# Substitutions in a nanobody against a four helix bundle protein

The target is a four helix bundle protein from Gemmatimonadota.

Target sequence: MLPPVAPYERLAAWRLSYRLVLGVYDATDDFPKHELYGLTSQARRAAFSVVANIAEGSAKRGGPEFRRYLDVALGSITELEVALLLARDRRYLTVESWTALERLRNHAGAVLWRLYQAISRHGHQKP

Starting nanobody, numbered sequentially along the chain: EVQLVESGGGVVQPGGSLRLSCVASRISLRIRGAAWYRQTPGNQRDWLATILYYDIIAYADSVKGRFTVSRDNAKNTVYLQMNSLRPEDTALYYCRDGRGRYWGQGTLVTVSS

The predicted pose of the binder on its target:
Amino acid sequence: MLPPVAPYERLAAWRLSYRLVLGVYDATDDFPKHELYGLTSQARRAAFSVVANIAEGSAKRGGPEFRRYLDVALGSITELEVALLLARDRRYLTVESWTALERLRNHAGAVLWRLYQAISRHGHQKP
Amino acid sequence: EVQLVESGGGVVQPGGSLRLSCVASRISLRIRGAAWYRQTPGNQRDWLATILYYDIIAYADSVKGRFTVSRDNAKNTVYLQMNSLRPEDTALYYCRDGRGRYWGQGTLVTVSS
Repeated sequence: MLPPVAPYERLAAWRLSYRLVLGVYDATDDFPKHELYGLTSQARRAAFSVVANIAEGSAKRGGPEFRRYLDVALGSITELEVALLLARDRRYLTVESWTALERLRNHAGAVLWRLYQAISRHGHQKP
Repeated sequence: EVQLVESGGGVVQPGGSLRLSCVASRISLRIRGAAWYRQTPGNQRDWLATILYYDIIAYADSVKGRFTVSRDNAKNTVYLQMNSLRPEDTALYYCRDGRGRYWGQGTLVTVSS
């Protein structure tokens, strides 16, 4: 199998976040229909925002611009945390399914934070 | 109707291994995921492991490193590989779908010398 062709696919932060967004879409499929434009939409948007901002930022010129997108992605990871907590407490997710998703979210967030820090340490150098 | 059927339980010596299976009918474990639990007499069911779509997996601390969950989507089956078994692992083991709606009837594991 050939290696991935897209630059962002080489980023662990992107790969983990992509698994996360797929998991969130799958987990929200069975949420009550009255949540379609509420919690379902909010969780999906937050999860997609993480993946999209990592990818878009990686295509920008220079570290400062990449960092701006990573900062948005970091905020979206936290927004997703709140959405998943609410889904658990509303019993739309079992505690066990929530635990599996939350552990992945936390791992993706930790790797995203490390990427953000790595870009910050190099300051104004181009990626 | 929906059924989850566990199998693979039995009697093993401490340090031994067993692989449990959970096969589903009329629902997809690939889509819904699955979780494993165990229960001793007089106690609540304890969660052990969850496997969701895209291999999103979590384990309880008590079994992490000893138990492994996996699946065979072609057979609509989820497995629990149990290694380094101890007497305190003696219990009735249950499968549940990942949406939390259906339970199997359980398979007994006894770990004794």

All structures and effects here come from comparing computed models of the interface, not from measurements.

## 1. L52→F and Y54→F

In the nanobody's CDR2, L52 rests against target S97, A100 and L101, and Y54 against target L22. The variant is expected to be a much weaker binder, and it has no reliable modelled position on the target. A ring may be too bulky at 52, but the lost hydroxyl at 54 could also matter.

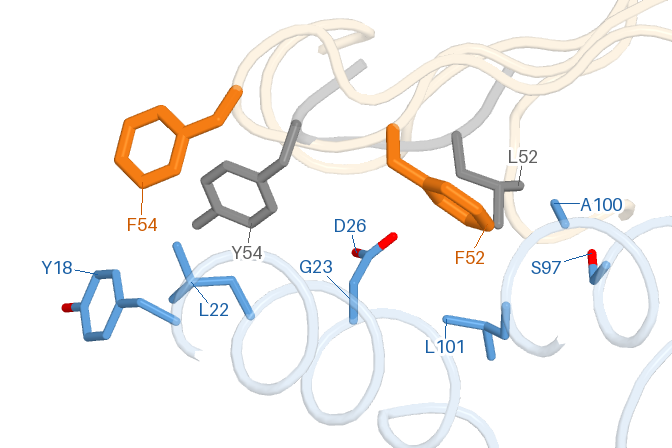
L52→F and Y54→F near target L22, S97, A100 and L101, with old side chains gray, new ones orange and target residues blue. Each close-up shows one of several predicted models, with close polar atoms joined by dashes; the text goes by what most predictions agree on, which may be fewer bonds.

## 2. R96→Y

R96, in CDR3, only grazes target E96. Predicted affinity falls. The tyrosine lies against E96, but nanobody W47 moves from that residue to target T99, and nanobody D55 loses its backbone hydrogen bond to target R19. This rearrangement may cost more than the ring gains.

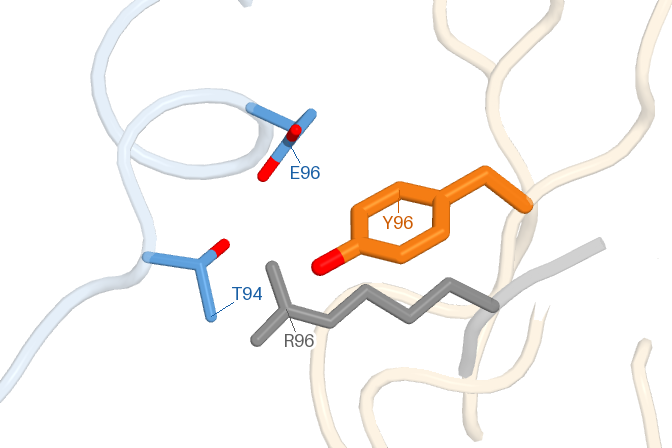
R96→Y beside target T94 and E96.

## 3. R32→K and R101→K

R32 in CDR1 forms a salt bridge with target D30, while R101 in CDR3 has no stable contact. Together the substitutions are expected to help, and the variant becomes the current lead. K32 keeps the bridge, K101 stays clear, and nanobody A58 now meets target T99. Such similar contacts leave the gain largely unexplained.

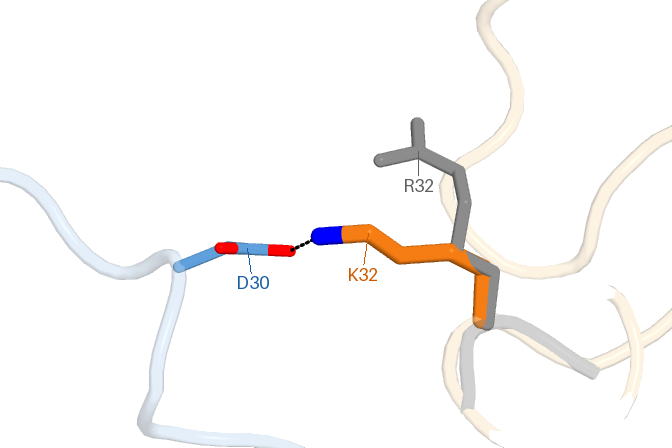
R32→K beside target D30.

## 4. Y53→R

The CDR2 residue Y53 leans on target D26. With arginine here, predicted affinity rises, and the substitution is carried forward. R53 keeps the contact and adds a salt bridge, so a positive charge probably suits this acidic spot. Neighbouring Y54 also gains contact with target G23 and a backbone hydrogen bond to target R19.

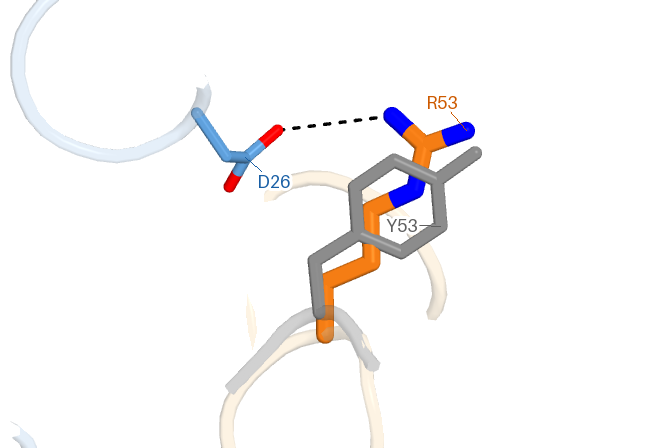
Y53→R beside target D26.

## 5. I57→L

I57 in CDR2 just brushes target A100. Predicted affinity holds steady, and the current lead stays. L57 makes a backbone hydrogen bond to target R103, an interaction that needs no particular side chain, which may be why the swap matters little.

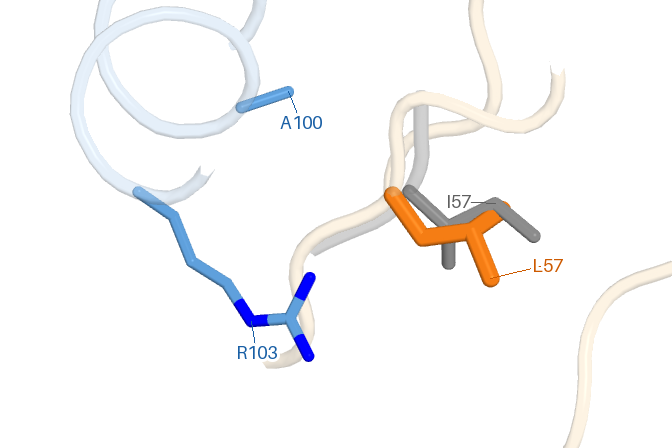
I57→L near target A100 and R103.

## 6. Y54→R

Nanobody Y54 covers target L22, G23 and D26 and makes a backbone hydrogen bond to R19. Arginine is expected to make little difference and is not kept. It retains the R19 and L22 contacts and forms a salt bridge with D26, but nanobody R99 loses its own bridge there. One charge pair seems simply to replace another.

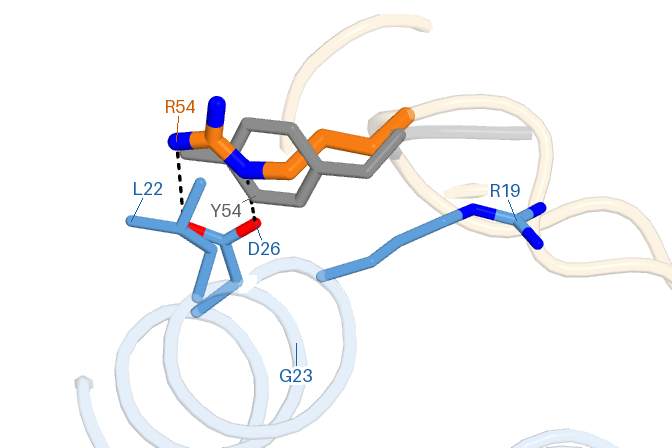
Y54→R among target R19, L22, G23 and D26.

## 7. L52→I and I57→L

In the current lead, L52 touches target S97 and A100, and I57 skims A100. Predicted affinity drops sharply. I52 contacts target L101 instead, while L57 again bonds to target R103 through the backbone. Since I57→L alone was neutral, L52→I is the likely cause: isoleucine branches closer to the backbone and may fit this helix face poorly.

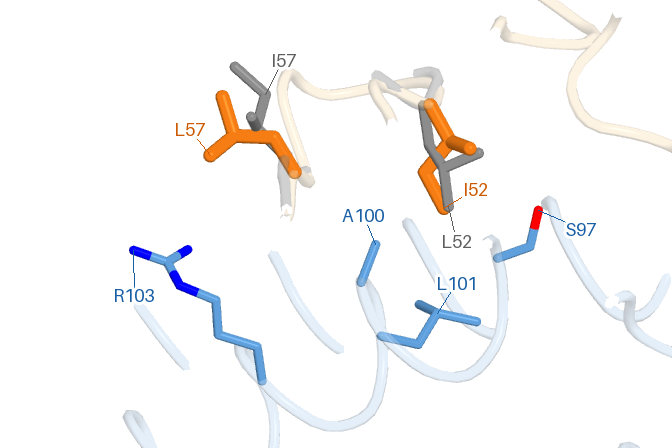
L52→I and I57→L near target S97, A100, L101 and R103.

## 8. L52→N and G100→L

These substitutions replace L52, which sits on target S97 and A100, and CDR3's G100, at the fringe of target T94. They are expected to hurt badly, and the model finds no dependable docking arrangement. A polar amide may suit the leucine's site poorly, or CDR3 may need glycine's flexibility.

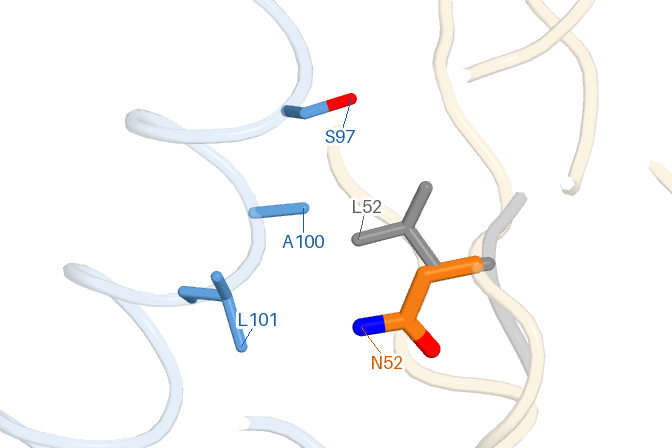
L52→N near target S97, A100 and L101, with the variant laid onto the earlier design's pose.

## 9. L29→Y and K32→Y

Within CDR1, L29 makes no lasting contact and K32 pairs with target D30. This variant is expected to be a stronger binder and takes over as the current lead.

Y29 stays off the target, while Y32 trades the salt bridge for packing against target D26 and A27. Nanobody A35 and T50 reach target E96 and Y54 gains a hydrogen bond to D26, though R99 loses its salt bridge to D26. Closer packing may outweigh the lost charge pairs, but neither substitution is tested alone.

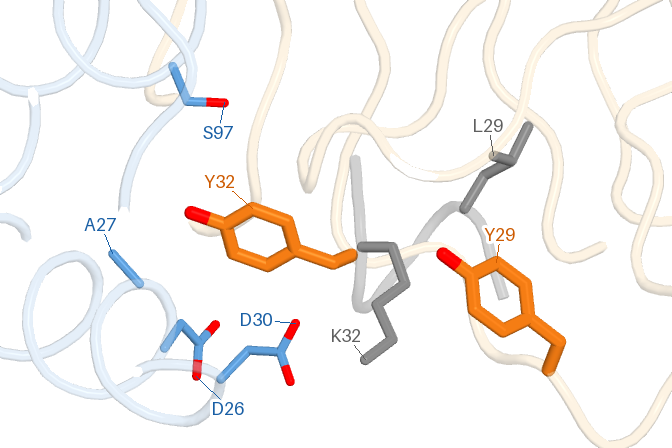
K32→Y and L29→Y with target D26, A27, D30 and S97.

## 10. I56→Q and G100→S

CDR2's I56 nestles against target A100, L101 and L104, and nanobody G100 hardly reaches target T94. Predicted affinity falls steeply. Q56 keeps those neighbours and adds a hydrogen bond to the backbone of target R19, while S100 has no stable partner. Nanobody Y32 and Y54 each lose an interaction with target D26. Placing an amide in a hydrophobic patch is probably costly, though losing the glycine may contribute.

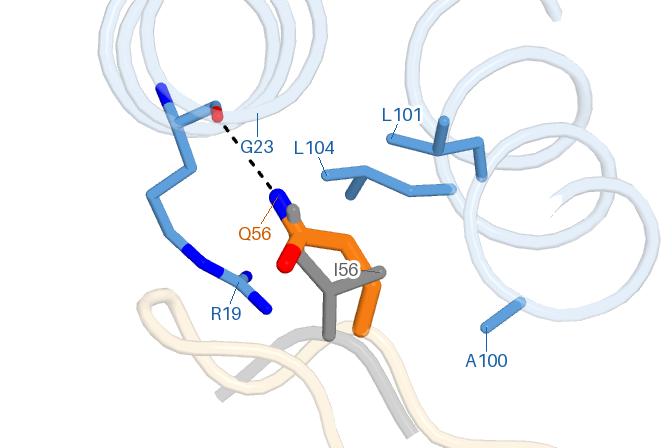
I56→Q among target R19, G23, A100, L101 and L104.

## 11. R96→K

Nanobody R96 has only glancing contact with target T94 and E96. Lysine is expected to hurt, although it forms a salt bridge with E96. As with tyrosine here, nanobody W47 shifts from E96 to target T99. Nanobody K101 also loses a bridge to target D30 that it makes in the current lead. Arginine may help by leaving the surrounding contacts undisturbed.

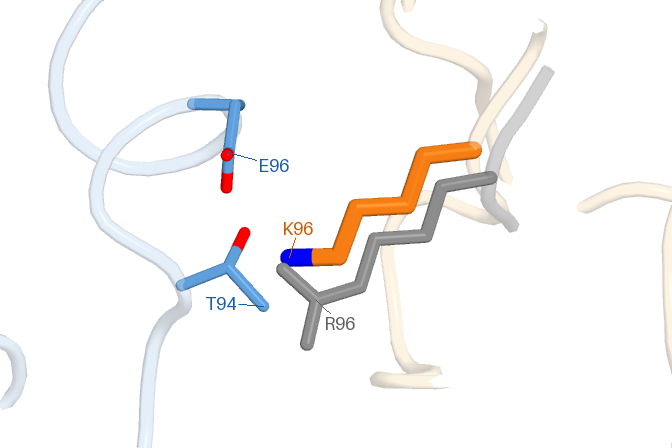
R96→K beside target T94 and E96.

## 12. L52→F and Y54→A

Nanobody L52 now lies against target S97 and L101. Y54 spans target L22, G23 and D26, with hydrogen bonds to R19 and D26. The variant is expected to be a far weaker binder, and its placement on the target is uncertain. Alanine removes a broad contact surface, but L52→F, shared with the first variant, is also a suspect.

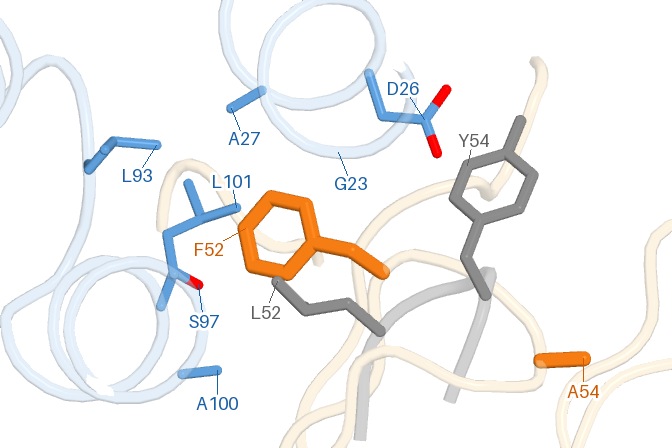
L52→F and Y54→A near target G23, D26, A27, S97, A100 and L101.

## 13. Y32→L and R96→H

Nanobody Y32 rests on target D26 and A27, while R96 is at the margin of target T94 and E96. Predicted affinity declines. Neither new residue holds a contact, and the hydrogen bonds from nanobody Y54 to target D26 and from the G98 backbone to target S97 disappear. Leucine may lack the ring's reach, although the change at 96 could share the blame.

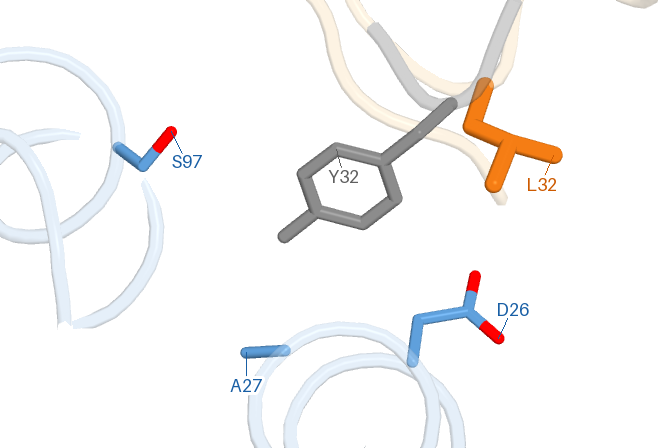
Y32→L near target D26, A27 and S97.

## 14. D55→N

D55 in CDR2 makes a backbone hydrogen bond to target R19. Predicted affinity is essentially unchanged, so the current lead remains. N55 preserves the bond, suggesting that the negative charge contributes little despite the nearby arginine.

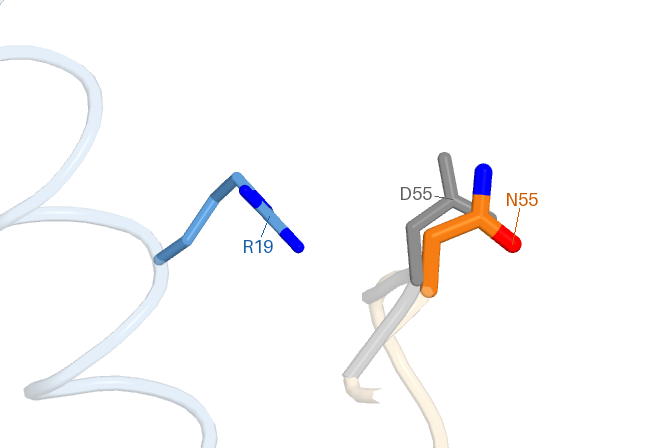
D55→N beside target R19.

## 15. Y32→R and R53→Y

Both substitutions restore the nanobody's starting residues, replacing Y32, which contacts target D26 and A27, and R53, which pairs with D26. The result is expected to be a weaker binder, so neither is kept.

R32 forms salt bridges with target D26, D29 and D30, and Y53 leans on D26. However, nanobody Y54 loses its hold on D26, and G98 its backbone bond to target S97. The extra charge pairs apparently fail to offset these losses and that of the R53 bridge.

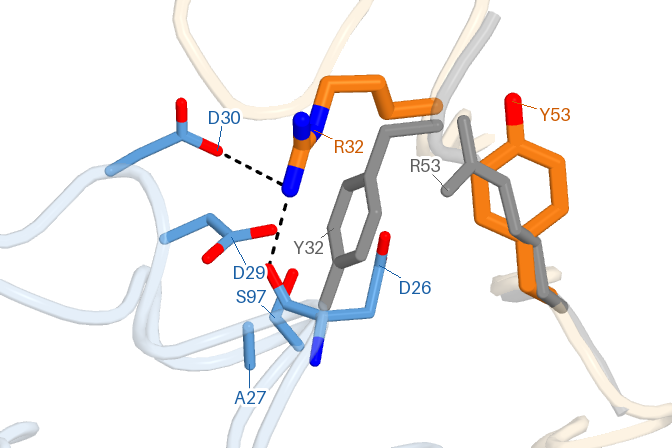
Y32→R and R53→Y with target D26, A27, D29, D30 and S97.

## 16. I57→P and G100→N

In the current lead, I57 makes a backbone hydrogen bond to target R103, and G100 sits at the edge of target T94. The pair is expected to hurt greatly, and no trustworthy complex emerges. Proline restricts the backbone and may distort CDR2, but replacing the glycine could also be responsible.

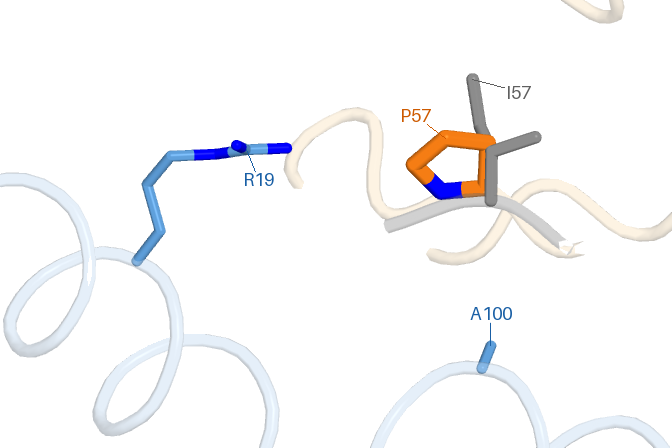
I57→P near target R19 and A100.

## What the predictions favor

The best design is variant 9, which carries L29→Y, R32→Y, Y53→R and R101→K. It is expected to be a much stronger binder than the starting nanobody, and its interface is modelled with confidence.

Final sequence: EVQLVESGGGVVQPGGSLRLSCVASRISYRIYGAAWYRQTPGNQRDWLATILRYDIIAYADSVKGRFTVSRDNAKNTVYLQMNSLRPEDTALYYCRDGRGKYWGQGTLVTVSS

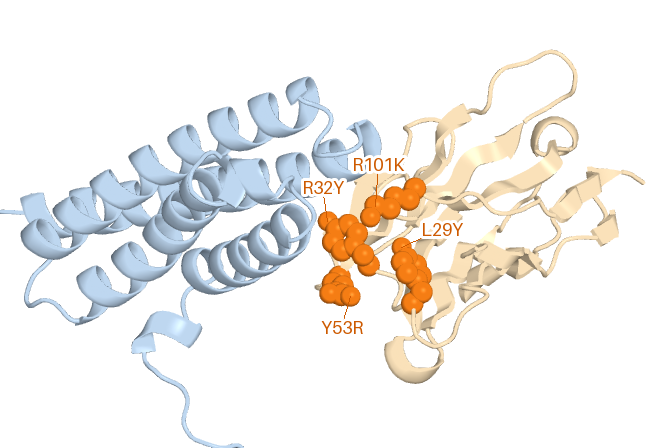
The final complex, with the target pale blue, the nanobody pale orange and side chains that differ from the start as orange spheres.

Against the target helix bearing A100, L101 and L104, the predictions favor aliphatic side chains, specifically the nanobody's L52 and I56. Around target D26, they favor arginine at 53 and a large residue at 54, either tyrosine or arginine. Tyrosine at 32, introduced alongside Y29, appears preferable to a charged residue. Nanobody R99 and K101 meet target D30, while A35, Y37, W47 and T50 surround target E96.

Backbone contacts at nanobody positions 55 and 57 tolerate conservative swaps. R96 and G100 are best left alone despite their faint contacts, as is L52: every variant changing any of them lowers predicted affinity, although L52 and G100 are never changed alone. The predictions also argue against glutamine at 56, proline at 57, and salt bridges gained at the expense of neighbouring contacts.